# Two helices against a YopX protein domain

A phenylalanine sits on a strand at the heart of this binding site, with a methionine on a neighbouring strand and a glycine-containing loop close by. The target is a YopX protein domain-containing protein from Helcococcus kunzii, possibly a single domain of it, and the binder is an 88-residue helical minibinder.

Target sequence: MKKGKEIKEIALMIGTQGDGFTDNIVKFDGEKVFRTSDNFMQHMYDEGELKLDKKKFLKEFNKINVEEWDDSYVVFNRIYGYSWELNVFYENGDKLIKKGSNDYPENMSDLLHLLEVEFVVDRLDQNQED

Starting binder sequence: PSVYELVERALRGDEEALRELERILRARGAGDSRALEEVIRIAYELLERALRAYEASGGRSPPAEAAADALWEVLIELYGERMRRRSQ

The predicted pose of the binder on its target:
């Protein structure tokens, strides 16, 4: 862990052909953690403070260890497939990009839960029970 | 021809119209942030048209499926670019 590479923003774009993309953006203000969620196609916008403070949020985020994910996860085209892109922006101007279509790392659900991405998570859980 | 005329031709099986539509949307997406956001909105509208045509066929229209897939790929590219520009 290096102190000079502090996370400024975490952005997860995730969506399906049927529902479009939701932009989930997490920013910090002091020790508070704020999230916006915006889906242009569904005319949905939500904004709020997450339950975790910054220290706890980053502790959980670091456990996910997204730096060790492959850069890309792809299973070829399916009608009504899904796609996602994760961008981590650092205060020093660096960024980390991970993305996928119809495939994802085993611990993607941990990220979705941490970011409180309720719309997509509910669908994934329901589809798995079928 | 407008992007709306091109998608209608693509939905009828005109593959050259679909390729031209993709080219136009990608070219518009290379513009400034306002142009990028505008073309994302247009591409969503066109995707909705393609998906409706696909559903109306009972999932049995190869041209509608091809159009929806191509438009989705364009949207993935445009949204990725929008997200990457956020830090610049």
């Amino acid at each position: 862990m290096k102190k000079g590479k502090e996370i400024k923003e975490i952005a997860l774009m995730i969506g399906t052909q049927g529902d479009g993309f939701t932009d989930n953006i997490v920013k910090f203000d002091g020790e508070k953690v704020f999230r916006t969620s915006d889906n242009f196609m569904q005319h949905m916008y939500d904004e709020g403070e997450l339950k975790l403070d910054k220290k706890k949020f980053l502790k959980e985020f670091n456990k996910i260890n997204v730096e060790e994910w492959d850069d890309s996860y792809v299973v070829f085209n399916r009608i009504y497939g899904y796609s996602w892109e994760l961008n981590v922006f650092y205060e020093n101007g660096d960024k980390l990009i991970k993305k996928g279509s119809n495939d994802y790392p085993e611990n993607m659900s941990d990220l979705l839960h941490l970011l409180e991405v309720e719309f997509v998570v509910d669908r994934l859980d329901q589809n798995q029970e079928d | 021809p407008s992007v709306y005329e091109l998608v209608e031709r693509a939905l009828r099986g005109d593959e050259e119209a679909l390729r031209e539509l993709e080219r136009i949307l990608r070219a518009r997406g290379a513009g400034d942030s306002r142009a990028l956001e505008e073309v994302i909105r247009i591409a969503y509208e066109l995707l909705e048209r393609a998906l409706r045509a696909y559903e109306a066929s009972g999932g049995r229209s190869p041209p509608a499926e091809a159009a929806a897939d191509a438009l989705w790929e364009v949207l993935i590219e445009l949204y990725g670019e929008r997200m990457r520009r956020r830090s610049q």

Every structure and outcome here is a computed prediction, and none is a laboratory measurement. Each round makes one mutation in the parent, the best binder so far, and compares the two.

The binder's helix 3 lies against the target's Phe40 and Met41 and the loop residues Gln17, Ile79 and Tyr80. Helix 4 crosses the strands that carry the target's Met13, Phe21 and Ser83.

## Around the target's loops

Round 1 makes p.Ala68Phe in helix 4, where the alanine only grazes the target's Gln17 and Ile79. The variant ranks worse. It has no reliable predicted placement on the target, so its contacts cannot be read, though there may be too little room for a ring here.

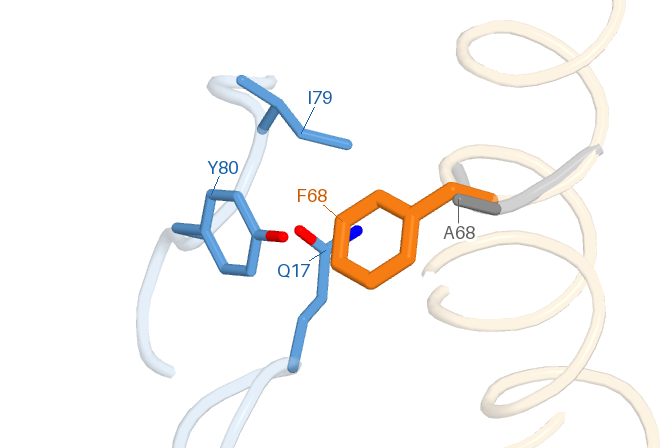
The p.Ala68Phe variant is overlaid on the parent's pose near Gln17, Ile79 and Tyr80, with the old side chain gray, the new one orange and target residues blue. Only one of the repeated predictions is pictured each time, with dashes for its possible hydrogen bonds; the text counts only contacts that most of the models share.

In helix 3, binder Leu51 nestles against the target's Gln17, Ile79 and Tyr80, and round 2 introduces p.Leu51Tyr. This is expected to hurt. The binding arrangement becomes uncertain, perhaps because a long, rigid ring cannot follow the contour that a branched leucine fits.

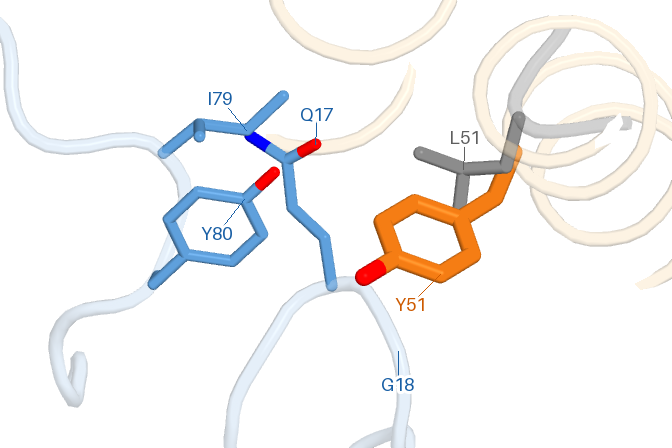
Close-up of p.Leu51Tyr with target Gln17, Gly18, Ile79 and Tyr80.

Round 3 tries p.Glu48Tyr, replacing a helix 3 glutamate that rests on the target's Met41. The ranking hardly moves. The tyrosine makes a hydrogen bond to target Gln42 in place of the methionine contact, and binder Tyr79 lets go of target Asp23. The exchange appears to be an even one, and the parent stays.

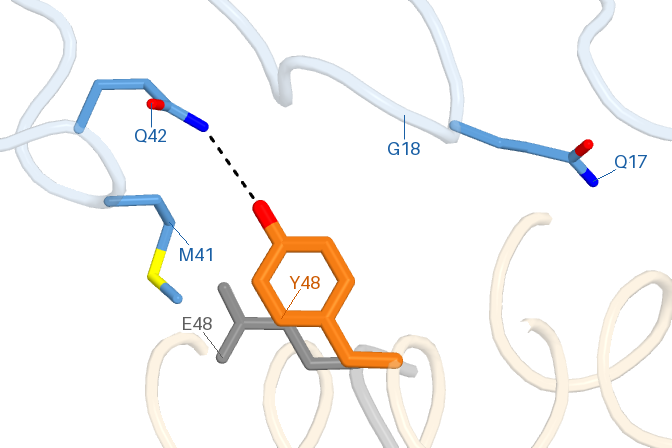
Close-up of p.Glu48Tyr with target Gln17, Gly18, Met41 and Gln42.

With p.Ala68Gln, round 4 offers a flexible, polar replacement for the alanine that skims the target's Gln17 and Ile79. It ranks worse than the parent, and its position on the target cannot be predicted with confidence. Since both a greasy and a polar side chain fare poorly, size is the likelier obstacle.

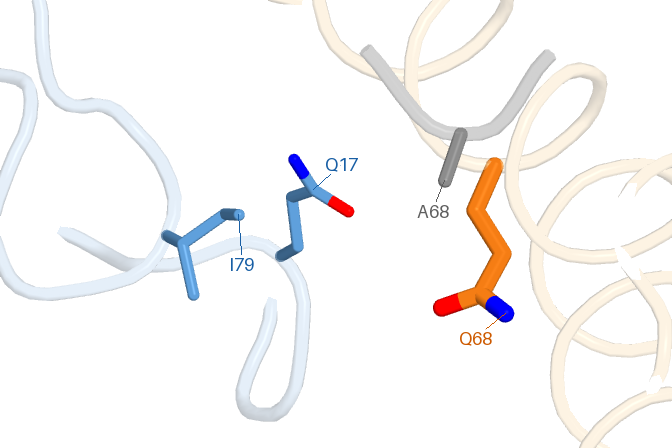
Close-up of p.Ala68Gln with target Gln17 and Ile79.

Round 5 puts the largest side chain, through p.Leu51Trp, where leucine meets the target's Gln17, Ile79 and Tyr80. The mutation is expected to hurt. No dependable complex emerges, which fits the idea that space between these loops is limited.

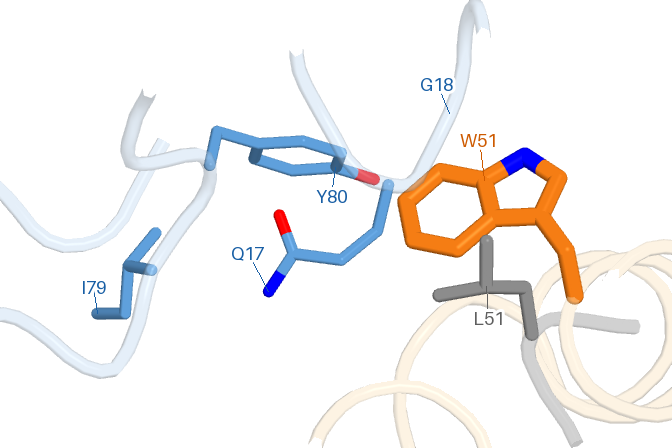
Close-up of p.Leu51Trp with target Gln17, Gly18, Ile79 and Tyr80.

## The strand surface and the Ile79 loop

Binder Ile76, in helix 4, lies on the target's Phe21 and Ser83. Round 6 makes p.Ile76Phe, and the variant ranks far better, becoming the new parent. The ring keeps both partners and also reaches target Met13 and Trp84. A broad, flat side chain probably covers this largely nonpolar patch more completely than isoleucine can.

The effects spread along the binder. Glu65 now touches target Ile79, Asp69 forms a hydrogen bond to target Gln17, and Met83 shifts from target Met13 to Phe89, while Glu55 loses its close packing with target Tyr80.

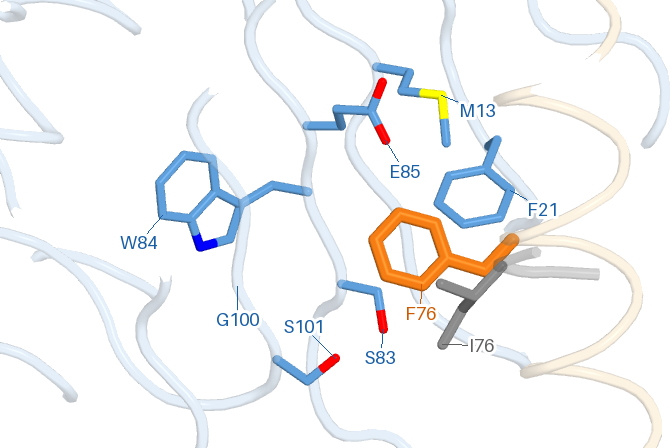
Close-up of p.Ile76Phe with target residues including Met13, Phe21, Ser83 and Trp84.

Round 7 brings p.Tyr54Leu to helix 3, where the tyrosine leans on the target's Ile79. This is expected to hurt considerably. Leucine makes no lasting contact with the target, and its neighbours come loose too: binder Leu51 and Glu55 lose target Tyr80, and Glu65 loses target Ile79. The tyrosine's reach seems to hold this whole end of the interface together.

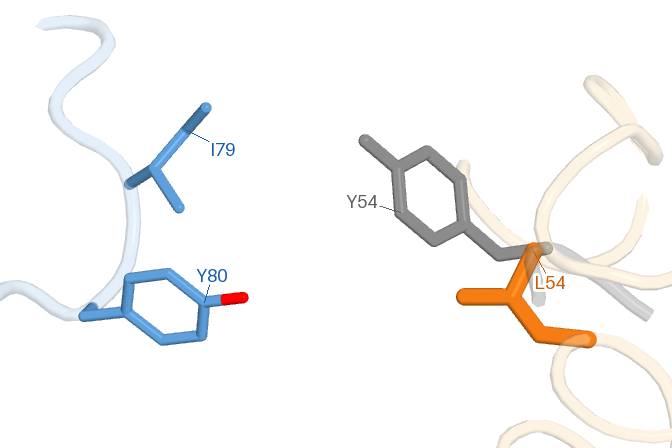
Close-up of p.Tyr54Leu with target Ile79 and Tyr80.

The target's Ile79 also touches binder Glu65, in helix 4, which round 8 shortens by one carbon with p.Glu65Asp. The result ranks far worse. Aspartate only brushes the isoleucine, and the hydrogen bond from binder Asp69 to target Gln17 disappears. The charge is unchanged, so length is the probable issue, although aspartate's lower preference for the body of a helix may contribute.

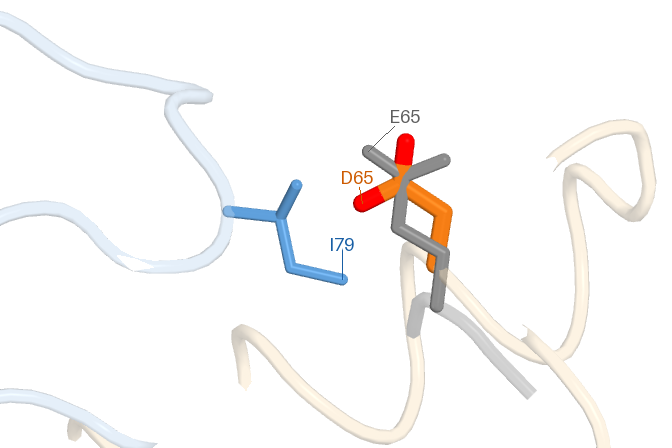
Close-up of p.Glu65Asp with target Ile79.

Further along helix 4, binder Tyr79 covers the target's Met13, Phe21 and Asp23. Round 9 tests p.Tyr79His, which ranks about level with the parent and is not kept. Histidine retains Met13 and Phe21 and trades Asp23 for target Phe40, which binder Ile40 and Arg82 now touch as well. A smaller, more polar ring apparently does the job equally well.

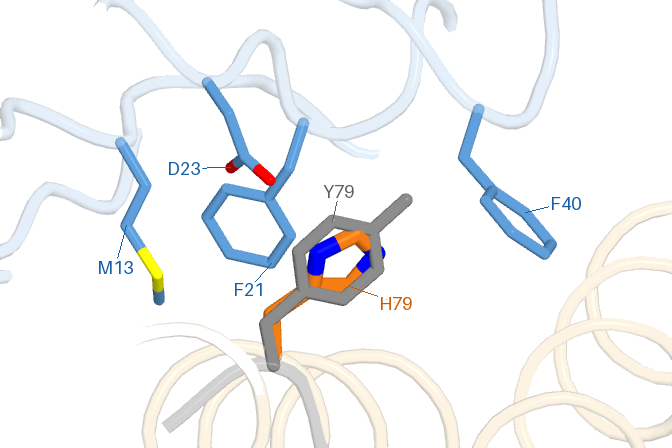
Close-up of p.Tyr79His with target Met13, Phe21, Asp23 and Phe40.

Round 10 makes p.Leu51Phe, at a leucine that in this parent contacts the target's Gln17 and Tyr80. The variant ranks far worse. The ring touches target Gln17 and Gly18 but abandons Tyr80, and binder Glu65 slips off target Ile79. Tyrosine, tryptophan and phenylalanine have all ranked below leucine, suggesting that aromatic bulk unsettles the fit against the loops.

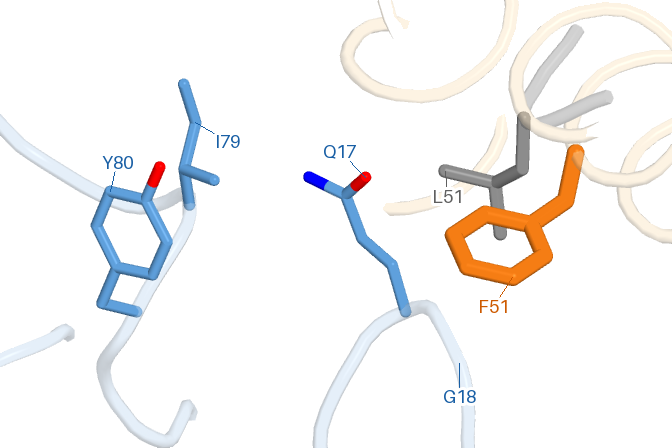
Close-up of p.Leu51Phe with target Gln17, Gly18, Ile79 and Tyr80.

In round 11, p.Phe76Glu replaces the ring that spans the target's Met13, Phe21, Ser83 and Trp84. A large drop in rank follows. Glutamate stays near Phe21 and forms a hydrogen bond with Ser83, but it loses Met13 and Trp84, and the contacts that binder Glu65, Asp69 and Met83 gained in round 6 go too. That hydrogen bond is probably poor payment for shedding nonpolar contact and partly burying a charge.

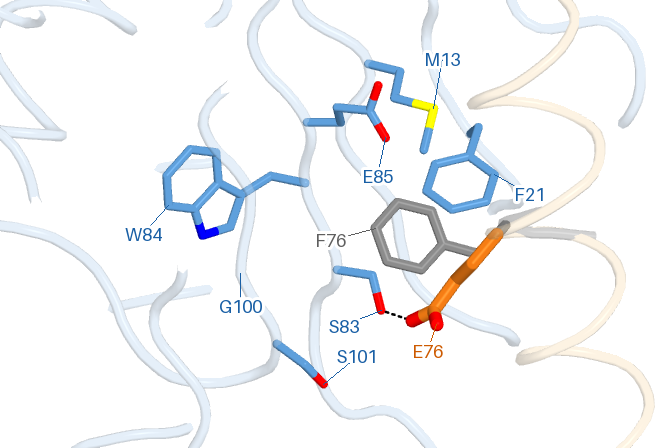
Close-up of p.Phe76Glu with target residues including Met13, Phe21, Ser83 and Trp84.

## The end of helix 4 and the charged rim

Binder Arg86 forms a salt bridge with the target's Glu9, while also lying near the like charge of target Lys27. Round 12 trims it with p.Arg86Ala, and the variant ranks worse. Alanine has no consistent hold on the target, and binder Arg84 now sits close to the positive target Lys95. The salt bridge seems to have been worth more than any repulsion it brought.

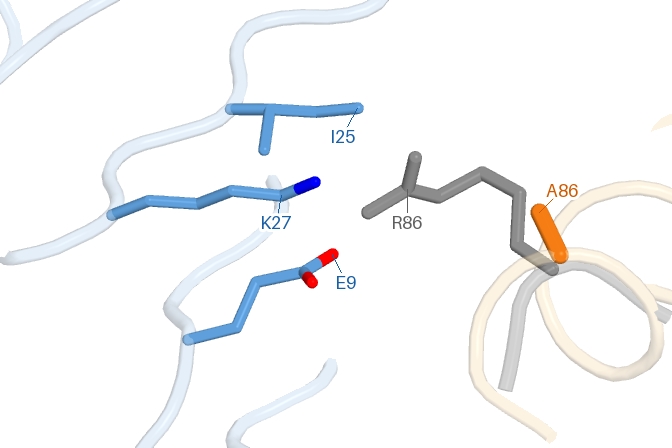
Close-up of p.Arg86Ala with target Glu9, Ile25 and Lys27.

Round 13 applies p.Tyr79Glu to the binder tyrosine lying over the target's Met13, Phe21 and Asp23. This is expected to help, and the variant takes over as parent. Glutamate keeps Met13 and Phe21, presumably through its carbon stem, and leaves Asp23.

Elsewhere, binder Arg82 gains a salt bridge with target Asp38, Ile40 reaches target Phe40, and Leu51 regains target Ile79. Binder Met83 loses target Asn87 and Phe89, and Arg86 gives up its bridge to target Glu9. Removing the ring may let the helices settle differently, but no single contact clearly accounts for the gain.

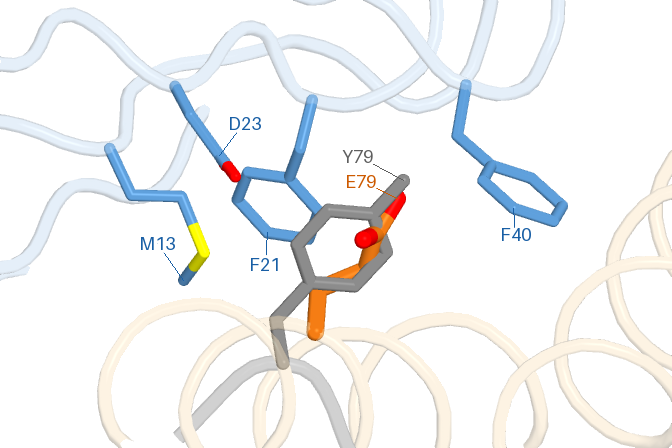
Close-up of p.Tyr79Glu with target Met13, Phe21, Asp23 and Phe40.

Near the binder's tip, Ser87 makes a hydrogen bond to the target's Glu9 and touches its Phe89. With p.Ser87Asp, round 14 leaves the ranking essentially unchanged, so the serine stays. Aspartate keeps Phe89 but drops the bond to Glu9, as might be expected of two acids. Binder Arg84 picks up target Lys95 and Ile97 while Arg82 releases target Asp38 and Phe40, so gains and losses may cancel.

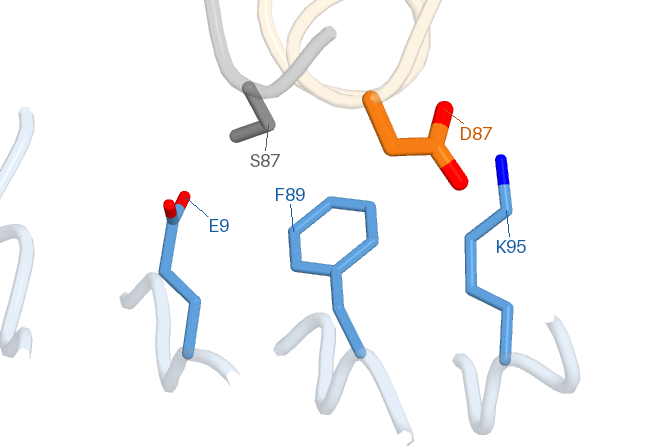
Close-up of p.Ser87Asp with target Glu9, Phe89 and Lys95.

## Across the face of helices 3 and 4

Round 15 reverses a charge with p.Glu48Arg, at a glutamate that has no persistent target partner in this parent. It is expected neither to help nor to hurt. Arginine finds no partner either, and together with the tyrosine result this suggests a tolerant position at the edge of the interface.

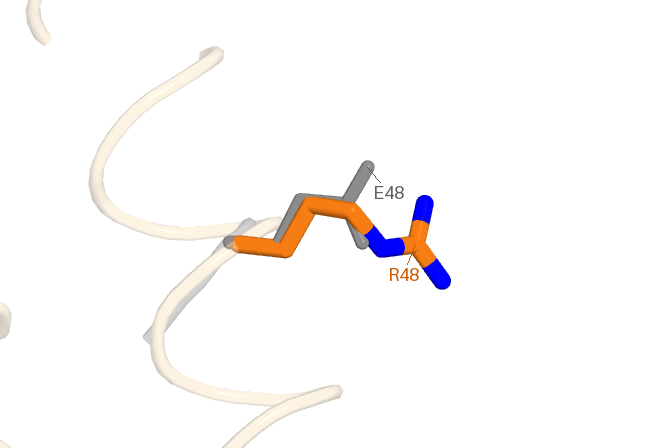
Close-up of p.Glu48Arg, with no target residue near enough to be drawn.

Binder Phe76 still rests on the target's Met13, Phe21, Ser83 and Trp84 when round 16 makes p.Phe76Lys. The lysine variant ranks worse. It keeps Phe21 and Ser83 and forms hydrogen bonds to target Ser101 and the backbone of Gly100, but Met13 and Trp84 are lost. Isoleucine, glutamate and lysine all miss that pair, which supports the inference that the ring's breadth is what counts.

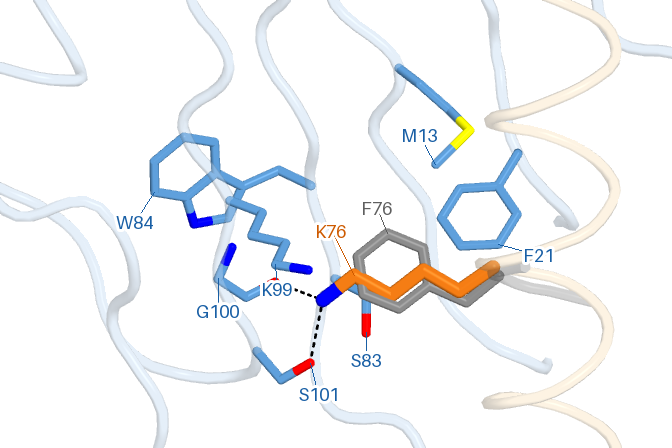
Close-up of p.Phe76Lys with target residues including Met13, Phe21, Ser83, Trp84, Gly100 and Ser101.

Round 17 removes a hydroxyl with p.Tyr44Phe. This helix 3 tyrosine lies against the target's Gly20 and Met41 and makes a hydrogen bond to the backbone of its Phe21. The two designs rank about equally, and the parent is retained. Phenylalanine cannot make that bond, but it keeps Gly20 and Met41 and adds target Asp19 and Gln42. Binder Arg41 also gains hydrogen bonds to target His43 and the backbone of Phe40, which may make up the difference.

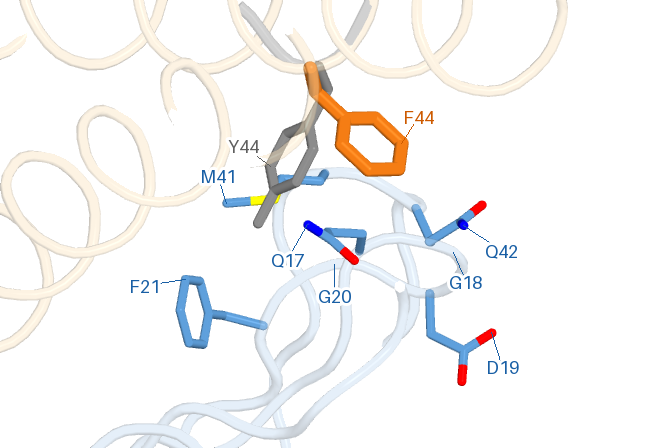
Close-up of p.Tyr44Phe with target residues including Asp19, Gly20, Phe21, Met41 and Gln42.

Binder Glu79, touching the target's Met13 and Phe21, undergoes p.Glu79Thr in round 18. No real change in rank results, and glutamate stays. Threonine holds the same partners, while the bridge from binder Arg82 to target Asp38 disappears and Arg84 gains target Lys95 and Ile97. Neither the negative charge nor that bridge looks essential, so the benefit in round 13 more plausibly comes from dropping the ring.

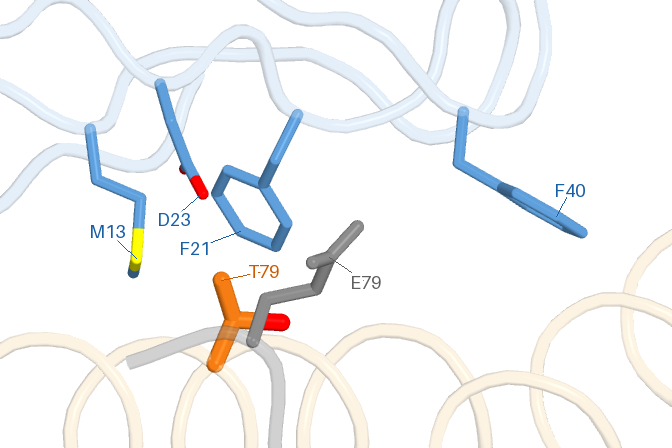
Close-up of p.Glu79Thr with target Met13, Phe21, Asp23 and Phe40.

## The assembled interface

The best design carries p.Ile76Phe and p.Tyr79Glu. It ranks far better than the starting binder, and its interface is predicted with confidence.

Final binder sequence: PSVYELVERALRGDEEALRELERILRARGAGDSRALEEVIRIAYELLERALRAYEASGGRSPPAEAAADALWEVLFELEGERMRRRSQ

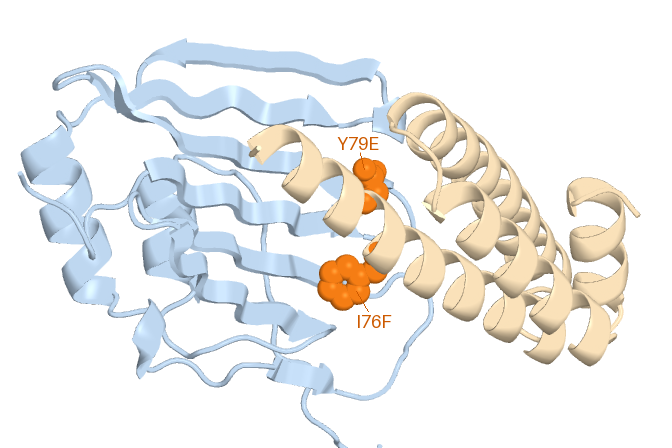
The final complex, with the target pale blue, the binder pale orange and the side chains that differ from the start shown as orange spheres.

At the centre, the predictions favor phenylalanine at binder position 76, covering the target's Met13, Phe21, Ser83 and Trp84, and disfavor either charge there. Beside it, binder Trp72, which no round alters, spans the target from Gly15 to Gln17 and touches Phe21. Position 79 does best with a non-aromatic side chain, glutamate or threonine, that still meets target Met13 and Phe21.

At the target's loops, the predictions favor a precise fit: leucine at binder position 51, tyrosine at 54, the full length of glutamate at 65 and a small alanine at 68. The changes to avoid are aromatic rings at 51, larger side chains at 68 and shorter ones at 54 or 65.

Around the rim, arginine is preferred to alanine at binder position 86, and in the final model it joins Arg82 in pairing with the target's Asp23 and Asp38. Position 44 accepts tyrosine or phenylalanine, and positions 48 and 87 tolerate the replacements tried. Overall, the predictions favor broad nonpolar cover on the strands and well-matched side-chain sizes at the loops over added hydrogen bonds.